# Side-chain requirements of an antibody Fv designed against TusA

## The starting interface

The starting design is an antibody Fv that sits across a largely helical face of the sulfur carrier protein TusA. All structures and binding outcomes described here come from computational prediction, and none has been measured.

TusA sequence: MTDFTPDAILDATGLNCPEPVMMLHQHVRNLAAGGLLKVIATDPSTRRDIPKFCNFLGHELLQQQEDAGTFLYWIRKKAD

Starting Fv: VH: QVQLVQSGAEVKKPGSSVKVSCKASGYTFLKHPIHWVRQAPGQGLEWMGIIMPLFGYAYYNQRFKGRVTITADESTSTAYMELSSLRSEDTAVYYCARGEGEQWYIAYWGQGTLVTVSS VL: DIVMTQTPLSLSVTPGQPASISCRSSQSLVSVFGYNMLHWYLQKPGQSPQLLIYKASNRASGVPDRFSGSGSGTDFTLKISRVEAEDVGVYYCMQDLTLLLTFGQGTKLEIK

This is the structural model for those sequences.
Amino acid sequence: MTDFTPDAILDATGLNCPEPVMMLHQHVRNLAAGGLLKVIATDPSTRRDIPKFCNFLGHELLQQQEDAGTFLYWIRKKAD
Amino acid sequence: QVQLVQSGAEVKKPGSSVKVSCKASGYTFLKHPIHWVRQAPGQGLEWMGIIMPLFGYAYYNQRFKGRVTITADESTSTAYMELSSLRSEDTAVYYCARGEGEQWYIAYWGQGTLVTVSS
Amino acid sequence: DIVMTQTPLSLSVTPGQPASISCRSSQSLVSVFGYNMLHWYLQKPGQSPQLLIYKASNRASGVPDRFSGSGSGTDFTLKISRVEAEDVGVYYCMQDLTLLLTFGQGTKLEIK
Repeated sequence: MTDFTPDAILDATGLNCPEPVMMLHQHVRNLAAGGLLKVIATDPSTRRDIPKFCNFLGHELLQQQEDAGTFLYWIRKKAD
Repeated sequence: QVQLVQSGAEVKKPGSSVKVSCKASGYTFLKHPIHWVRQAPGQGLEWMGIIMPLFGYAYYNQRFKGRVTITADESTSTAYMELSSLRSEDTAVYYCARGEGEQWYIAYWGQGTLVTVSS
Repeated sequence: DIVMTQTPLSLSVTPGQPASISCRSSQSLVSVFGYNMLHWYLQKPGQSPQLLIYKASNRASGVPDRFSGSGSGTDFTLKISRVEAEDVGVYYCMQDLTLLLTFGQGTKLEIK
């Protein structure tokens, strides 16, 4: 398992729809191009929403993990 | 070219509701959020909320205490803002405006819709 | 809420002269990576607002180079090196560091 050292962390634990996706927009816009964001969430809706966000906005979802009700996502912000 | 075309001016009585439409064209509707911003006569700009059409989620300025509902219809590329329990203080020009994906600074604005609330 | 305070609230400028508008925020607008999440808009008479400057100092497409933005943290300035008649209107600063977007109260620019 590769250790992805993130440039920023979004802790969305305890937050429910739509808050995790709202916070995701905020954190990604504040991140440098090519930057790496780690997202920690507990709302199951993020399993659909975060891949959708990355796909539609052109960001790269590098890895997605699930451990005992916690969901982890590593996102690389697109260049430009 | 990006366009946001809003519905026409409205005159409303206190206690009623108004629903303003914003038809988007010239871009992928789902890819960019739509903001709603209002401006009372002679006053500044006030952000009301946002919809992310990709998700159908809306997020609101708490000042409006649940009086505002923002929706989007993907099939017509149209966003809507409904403001209920109208007061004379709600007399304003209402703008829809487009962000840029995750960037929320606004580059494209609709033409504005004047809503007048009077007895 | 982040409060945005503009000064002056109005100014009257002779054509060809410089103008300067200040925006102060109630808290720092600097992102984790050093971007200033402060933007400037111009609303010309009878028109919708238009973006002039984003992230404190970047001119939007089509904006003349007589417009410049500067500042960091809580203090920001919009400068017009030589005011022209088409620059008349109300200038607003706005922040999107947080989820609640807030505008300054506006600065009205008039020609003497």

Numbering runs sequentially along each chain and follows no antibody scheme. Antibody residues are labelled VH or VL, and unlabelled residues belong to TusA.

In CDR-H2, VH Met52, VH Leu54, VH Phe55 and VH Tyr57 cover a patch that includes Val21, Met22, Asp49, Lys52, Phe53 and Phe56. CDR-H3 lies against Met22, His25 and Arg29. CDR-L3 hydrogen-bonds through its backbone to Gln26 and Arg29, while CDR-L1 reaches Asn30 and the loop beyond it.

## CDR-L1 and the CDR-H2 patch

The first step, VL p.Tyr35Phe, removes the hydroxyl from a ring resting on Ala32. It is predicted to stabilize the complex, and the variant becomes the current lead. The ring still meets Ala32, and the backbone of VH Glu102 gains a hydrogen bond to Arg29. The hydroxyl may have been costly to shield from water beside a nonpolar neighbour.

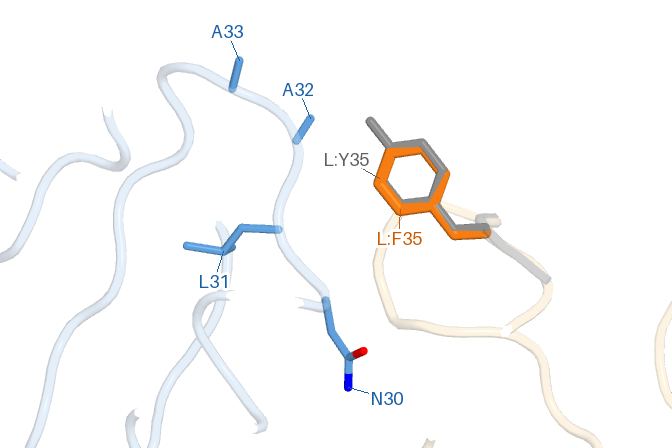
VL p.Tyr35Phe beside Asn30, Leu31, Ala32 and Ala33, with the old side chain gray, the new one orange and TusA residues blue. Here and below, any dashes link polar atoms that lie close in one sampled model; a bond that most other predictions lack is treated as absent in the text.

VH p.Met52His replaces a flexible side chain lying against Val21, Met22 and His25. The prediction is a strongly destabilized complex, so methionine stays. Histidine hydrogen-bonds to His25 but leaves Val21, and the backbone bond from VH Leu54 to Lys52 disappears. New polar contacts, here and elsewhere, apparently cannot compensate for a poorer fit to this hydrophobic surface.

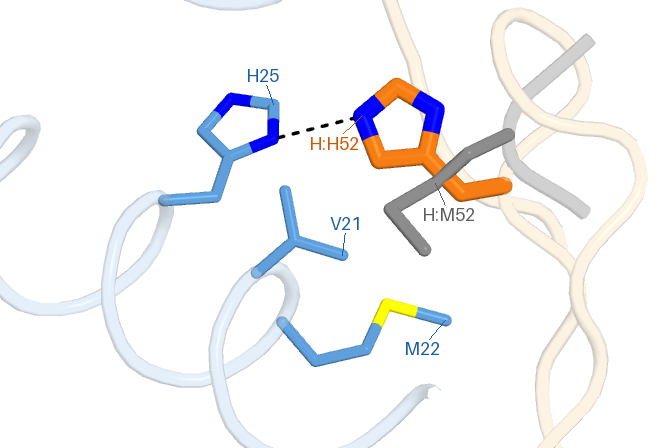
VH p.Met52His with Val21, Met22 and His25.

VH p.Leu54Asp alters a residue that contacts Lys52 and Phe56 and bonds to Lys52 through its backbone. The substitution is predicted to destabilize the complex and is dropped. Aspartate keeps only the Phe56 contact and, despite its charge, forms no salt bridge with Lys52. Leucine probably suits the site because it can lie along the lysine's hydrocarbon stem.

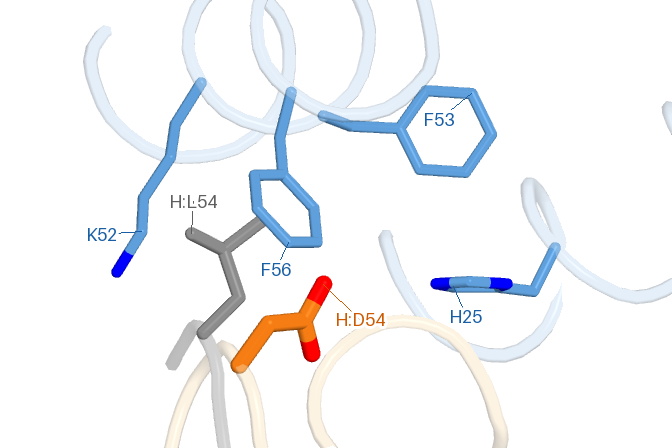
VH p.Leu54Asp among His25, Lys52, Phe53 and Phe56.

## Around Arg29 and the adjoining loop

VL p.Asp96Glu lengthens a residue that, in the current lead, holds Arg29 by a salt bridge and a backbone hydrogen bond. Predicted stability is essentially unchanged, and aspartate is retained. Glutamate preserves both interactions and adds packing against Arg29, suggesting that either acid can serve.

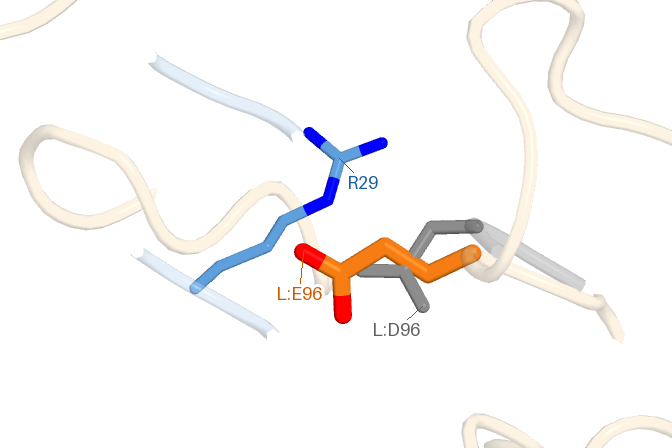
VL p.Asp96Glu next to Arg29.

VL p.Phe33Thr exchanges a ring touching Asp7, Leu31 and Ala32 for a small polar side chain. The modelled complex is about as stable as before, leaving the current lead in place. Threonine contacts Leu31 and hydrogen-bonds to the backbone of Asn30 and Ala32, while VH Glu102 loses its bond to Arg29. These gains and losses plausibly cancel.

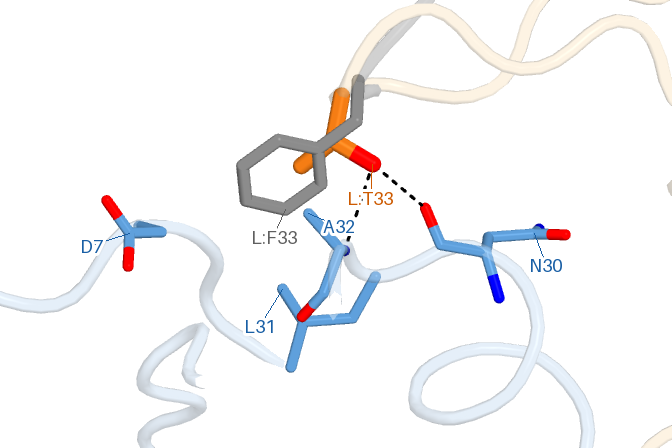
VL p.Phe33Thr with Asp7, Asn30, Leu31 and Ala32.

## The Phe56 flank and CDR-L3

The next step combines VH p.Lys31Ile + VL p.Leu97Val + VL p.Leu100Val. Beforehand, VH Lys31 only grazes Phe56 and Leu57, VL Leu97 bonds to Gln26 through its backbone, and VL Leu100 has no persistent target contact. Together the substitutions are predicted to stabilize the complex, and all three are carried forward. The contacts remain much the same, so they neither explain the gain nor single out one substitution.

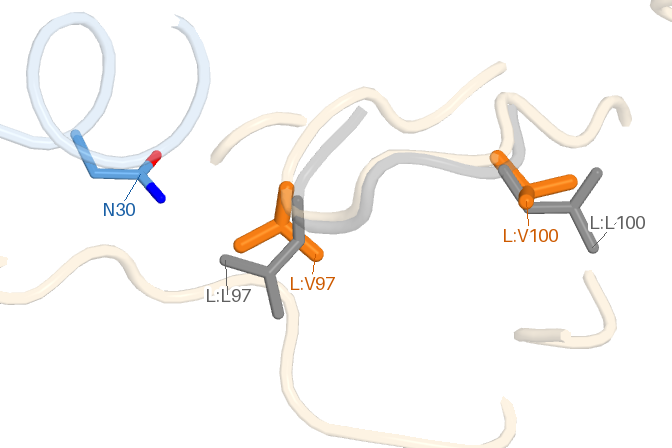
VL p.Leu97Val + VL p.Leu100Val, shown with Asn30.

VH p.Leu54Pro + VL p.Val32Tyr + VL p.Thr98Arg changes the leucine on Lys52 and Phe56, a valine brushing Asp7 and Asn30, and a threonine whose backbone bonds to Arg29. This combination is expected to destabilize the complex and is set aside. Tyrosine reaches Ala8, His27 and Asn30, and the backbone bonds at the other two sites survive, but proline no longer packs against Lys52. Aspartate lost that packing too, making it a plausible cause, although the three effects cannot be separated.

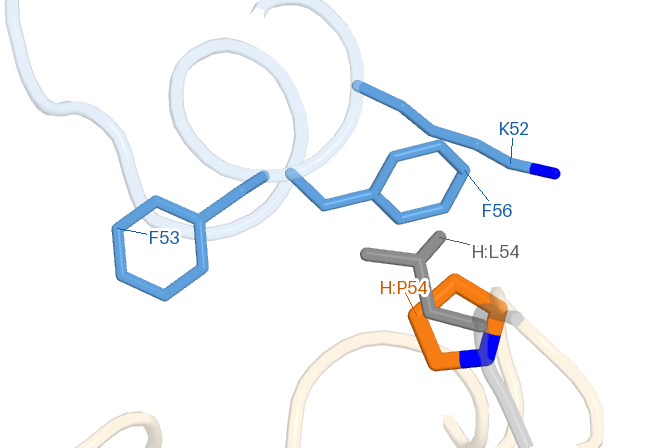
VH p.Leu54Pro beside Lys52, Phe53 and Phe56.

VL p.Leu99Asp introduces a charge where leucine meets Met22 and Gln26. Computed stability hardly moves, and leucine is kept. Aspartate still touches Met22 but lies near the similarly charged Glu19. A new contact between VH Ile50 and Met22 may offset some of the repulsion.

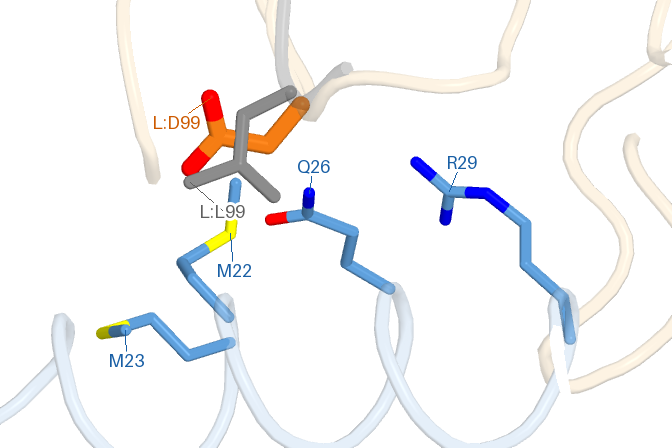
VL p.Leu99Asp with Met22, Met23, Gln26 and Arg29.

## CDR-H3 and CDR-L3

VH p.Ile106Phe enlarges a CDR-H3 residue that makes no sustained contact with TusA. It is predicted to stabilize the complex greatly and joins the current lead. Phenylalanine also stays off the target, yet VH Ile31 now packs against Phe56, VH Ile50 against Met22 and VH Tyr59 against Pro18, while VH Glu102 gives up contacts with His25, Val28 and Arg29. The effect seems indirect, perhaps through packing within the antibody that repositions its loops.

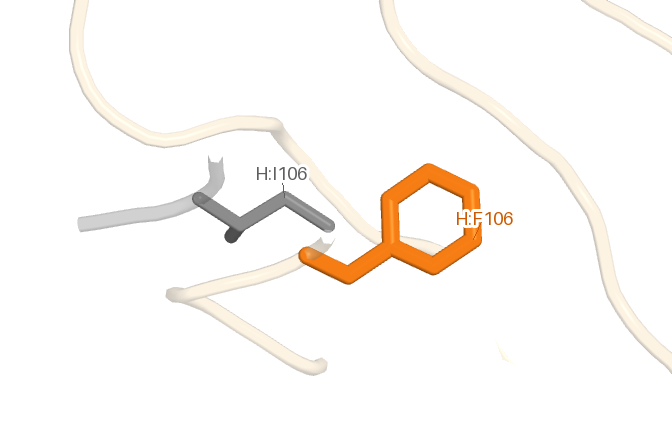
VH p.Ile106Phe, with no TusA residue near enough to be drawn.

VL p.Val97Thr places a hydroxyl on a residue that by now only skims Gln26. No appreciable change in stability is predicted, so valine remains. Threonine touches Gln26 just as lightly, and its similar shape probably makes the exchange easy to accommodate.

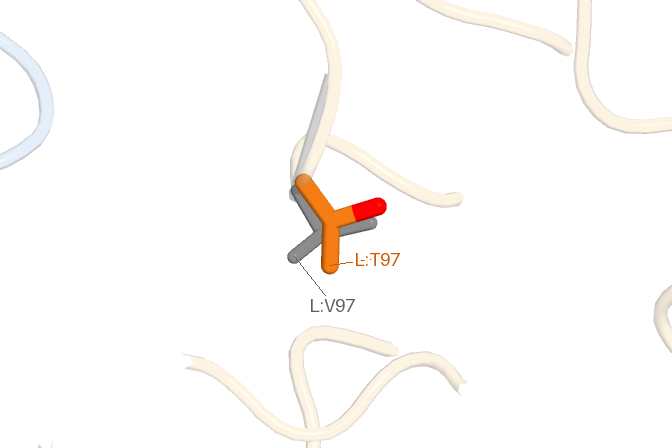
VL p.Val97Thr, with no TusA residue within drawing distance.

VL p.Asp96Tyr puts an aromatic ring in place of the acid paired with Arg29. The modelled complex is destabilized, and the substitution is not adopted. Tyrosine leans on Arg29 but loses both the salt bridge and the backbone hydrogen bond, and VH Gln103 loses its bond to Asn30. Since glutamate is tolerated, negative charge appears to matter more here than exact length.

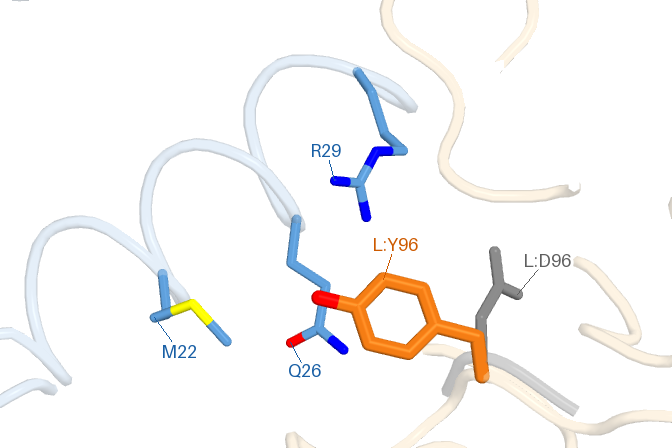
VL p.Asp96Tyr near Met22, Gln26 and Arg29.

## CDR-L1 and the surface around Asn30

VL p.Ser31Asp modifies a residue in only marginal contact with Asn30. The prediction is a stabilized complex, making this variant the current lead. Aspartate forms a hydrogen bond to Asn30, likely because its carboxylate reaches farther than the serine hydroxyl and is a good acceptor.

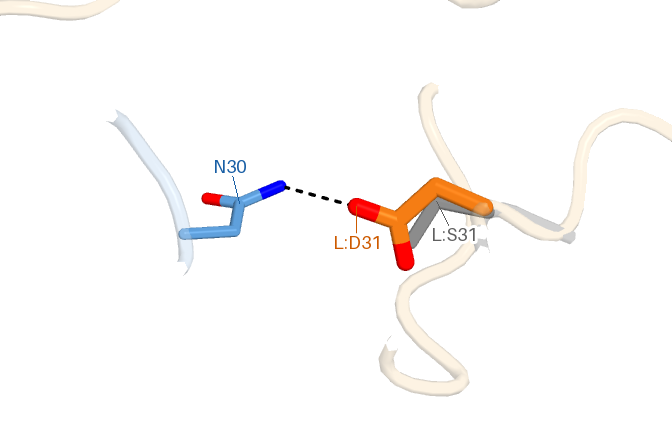
VL p.Ser31Asp next to Asn30.

VH p.Ile31Lys + VL p.Asp31Arg + VL p.Leu99Phe replaces an isoleucine on Phe56 and Leu57, the aspartate bonded to Asn30, and a leucine now touching Glu19, Met22 and Met23. The set is predicted to destabilize the complex, and none of it is kept. Lysine retains only Leu57, arginine touches Asn30 without a hydrogen bond, and phenylalanine meets Met22, Met23 and Gln26. VH Tyr59 also parts from Pro18 and Glu19. Any of these losses could contribute.

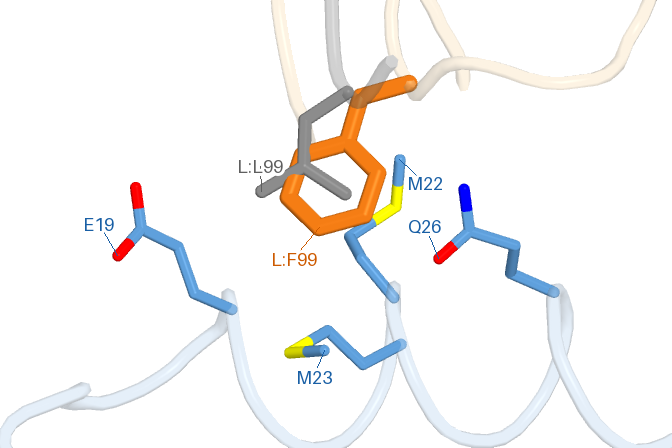
VL p.Leu99Phe among Glu19, Met22, Met23 and Gln26.

VL p.Phe35Leu removes a ring that now rests against Asn30. The step is neutral for predicted stability, and phenylalanine stays. Leucine makes the same contact. Taken with the tyrosine comparison, this suggests a preference for a nonpolar side chain that need not be aromatic.

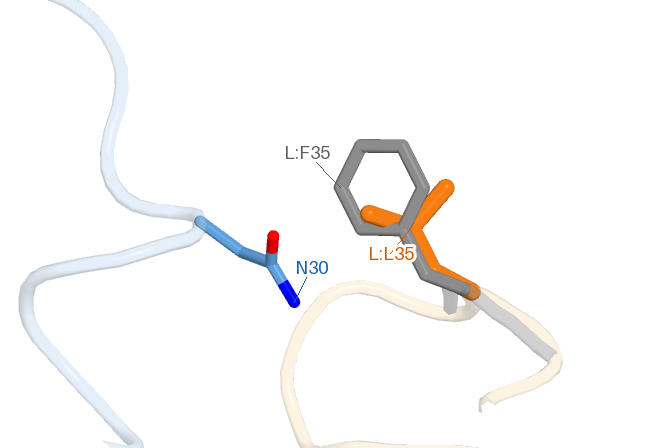
VL p.Phe35Leu beside Asn30.

VL p.Phe33Asp substitutes a short acid for a ring that presently spans Ala8, His27, Asn30 and Leu31. The complex is predicted to be about equally stable, so the current lead stands. Aspartate keeps only Asn30, while VL Val32 picks up His27 and VH Trp104 bonds to His25. As with threonine, the ring's broad contact seems replaceable.

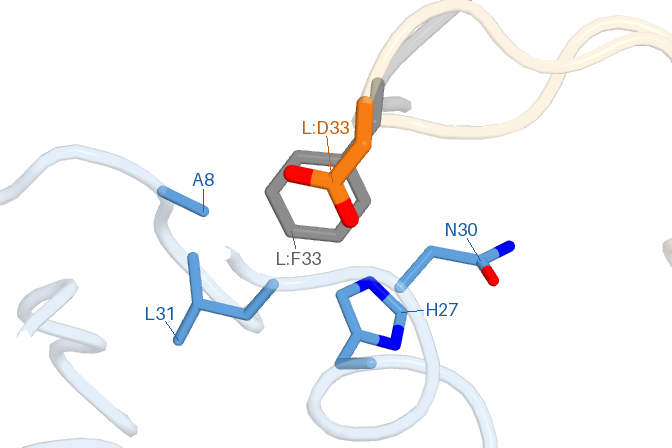
VL p.Phe33Asp with Ala8, His27, Asn30 and Leu31.

## The interface as a whole

The best design of the series carries VH p.Lys31Ile + VH p.Ile106Phe + VL p.Ser31Asp + VL p.Tyr35Phe + VL p.Leu97Val + VL p.Leu100Val. Its interface is modelled with confidence, and its complex is predicted to be far more stable than the starting one.

Final Fv: VH: QVQLVQSGAEVKKPGSSVKVSCKASGYTFLIHPIHWVRQAPGQGLEWMGIIMPLFGYAYYNQRFKGRVTITADESTSTAYMELSSLRSEDTAVYYCARGEGEQWYFAYWGQGTLVTVSS VL: DIVMTQTPLSLSVTPGQPASISCRSSQSLVDVFGFNMLHWYLQKPGQSPQLLIYKASNRASGVPDRFSGSGSGTDFTLKISRVEAEDVGVYYCMQDVTLVLTFGQGTKLEIK

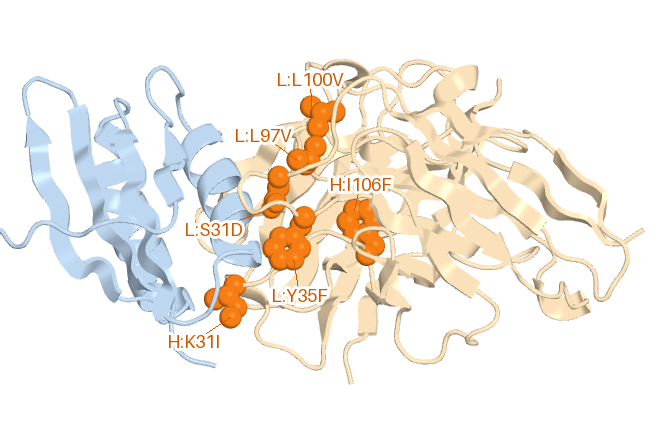
The whole final complex, with TusA pale blue, the Fv pale orange and the side chains that differ from the start as orange spheres.

Against TusA, the predictions favor nonpolar cover over Val21, Met22, Phe56 and the stem of Lys52, supplied by VH Met52 and VH Leu54. VH Phe55, VH Tyr57, VH Tyr59 and VH Trp104 add extensive aromatic contact, though no step varies them. At the polar end of the site, the preference is for an acid at VL 96 to pair with Arg29 and an aspartate at VL 31 to bond with Asn30, alongside a nonpolar residue at VL 35. Phenylalanine at VH 106 gives the largest predicted gain without steadily touching the target.

VL 33 tolerates small polar residues, VL 97 accepts threonine and VL 99 accepts aspartate, all without predicted benefit. The predictions disfavor histidine at VH 52, residues at VH 54 that surrender the packing against Lys52, and trading the Arg29 salt bridge for aromatic bulk.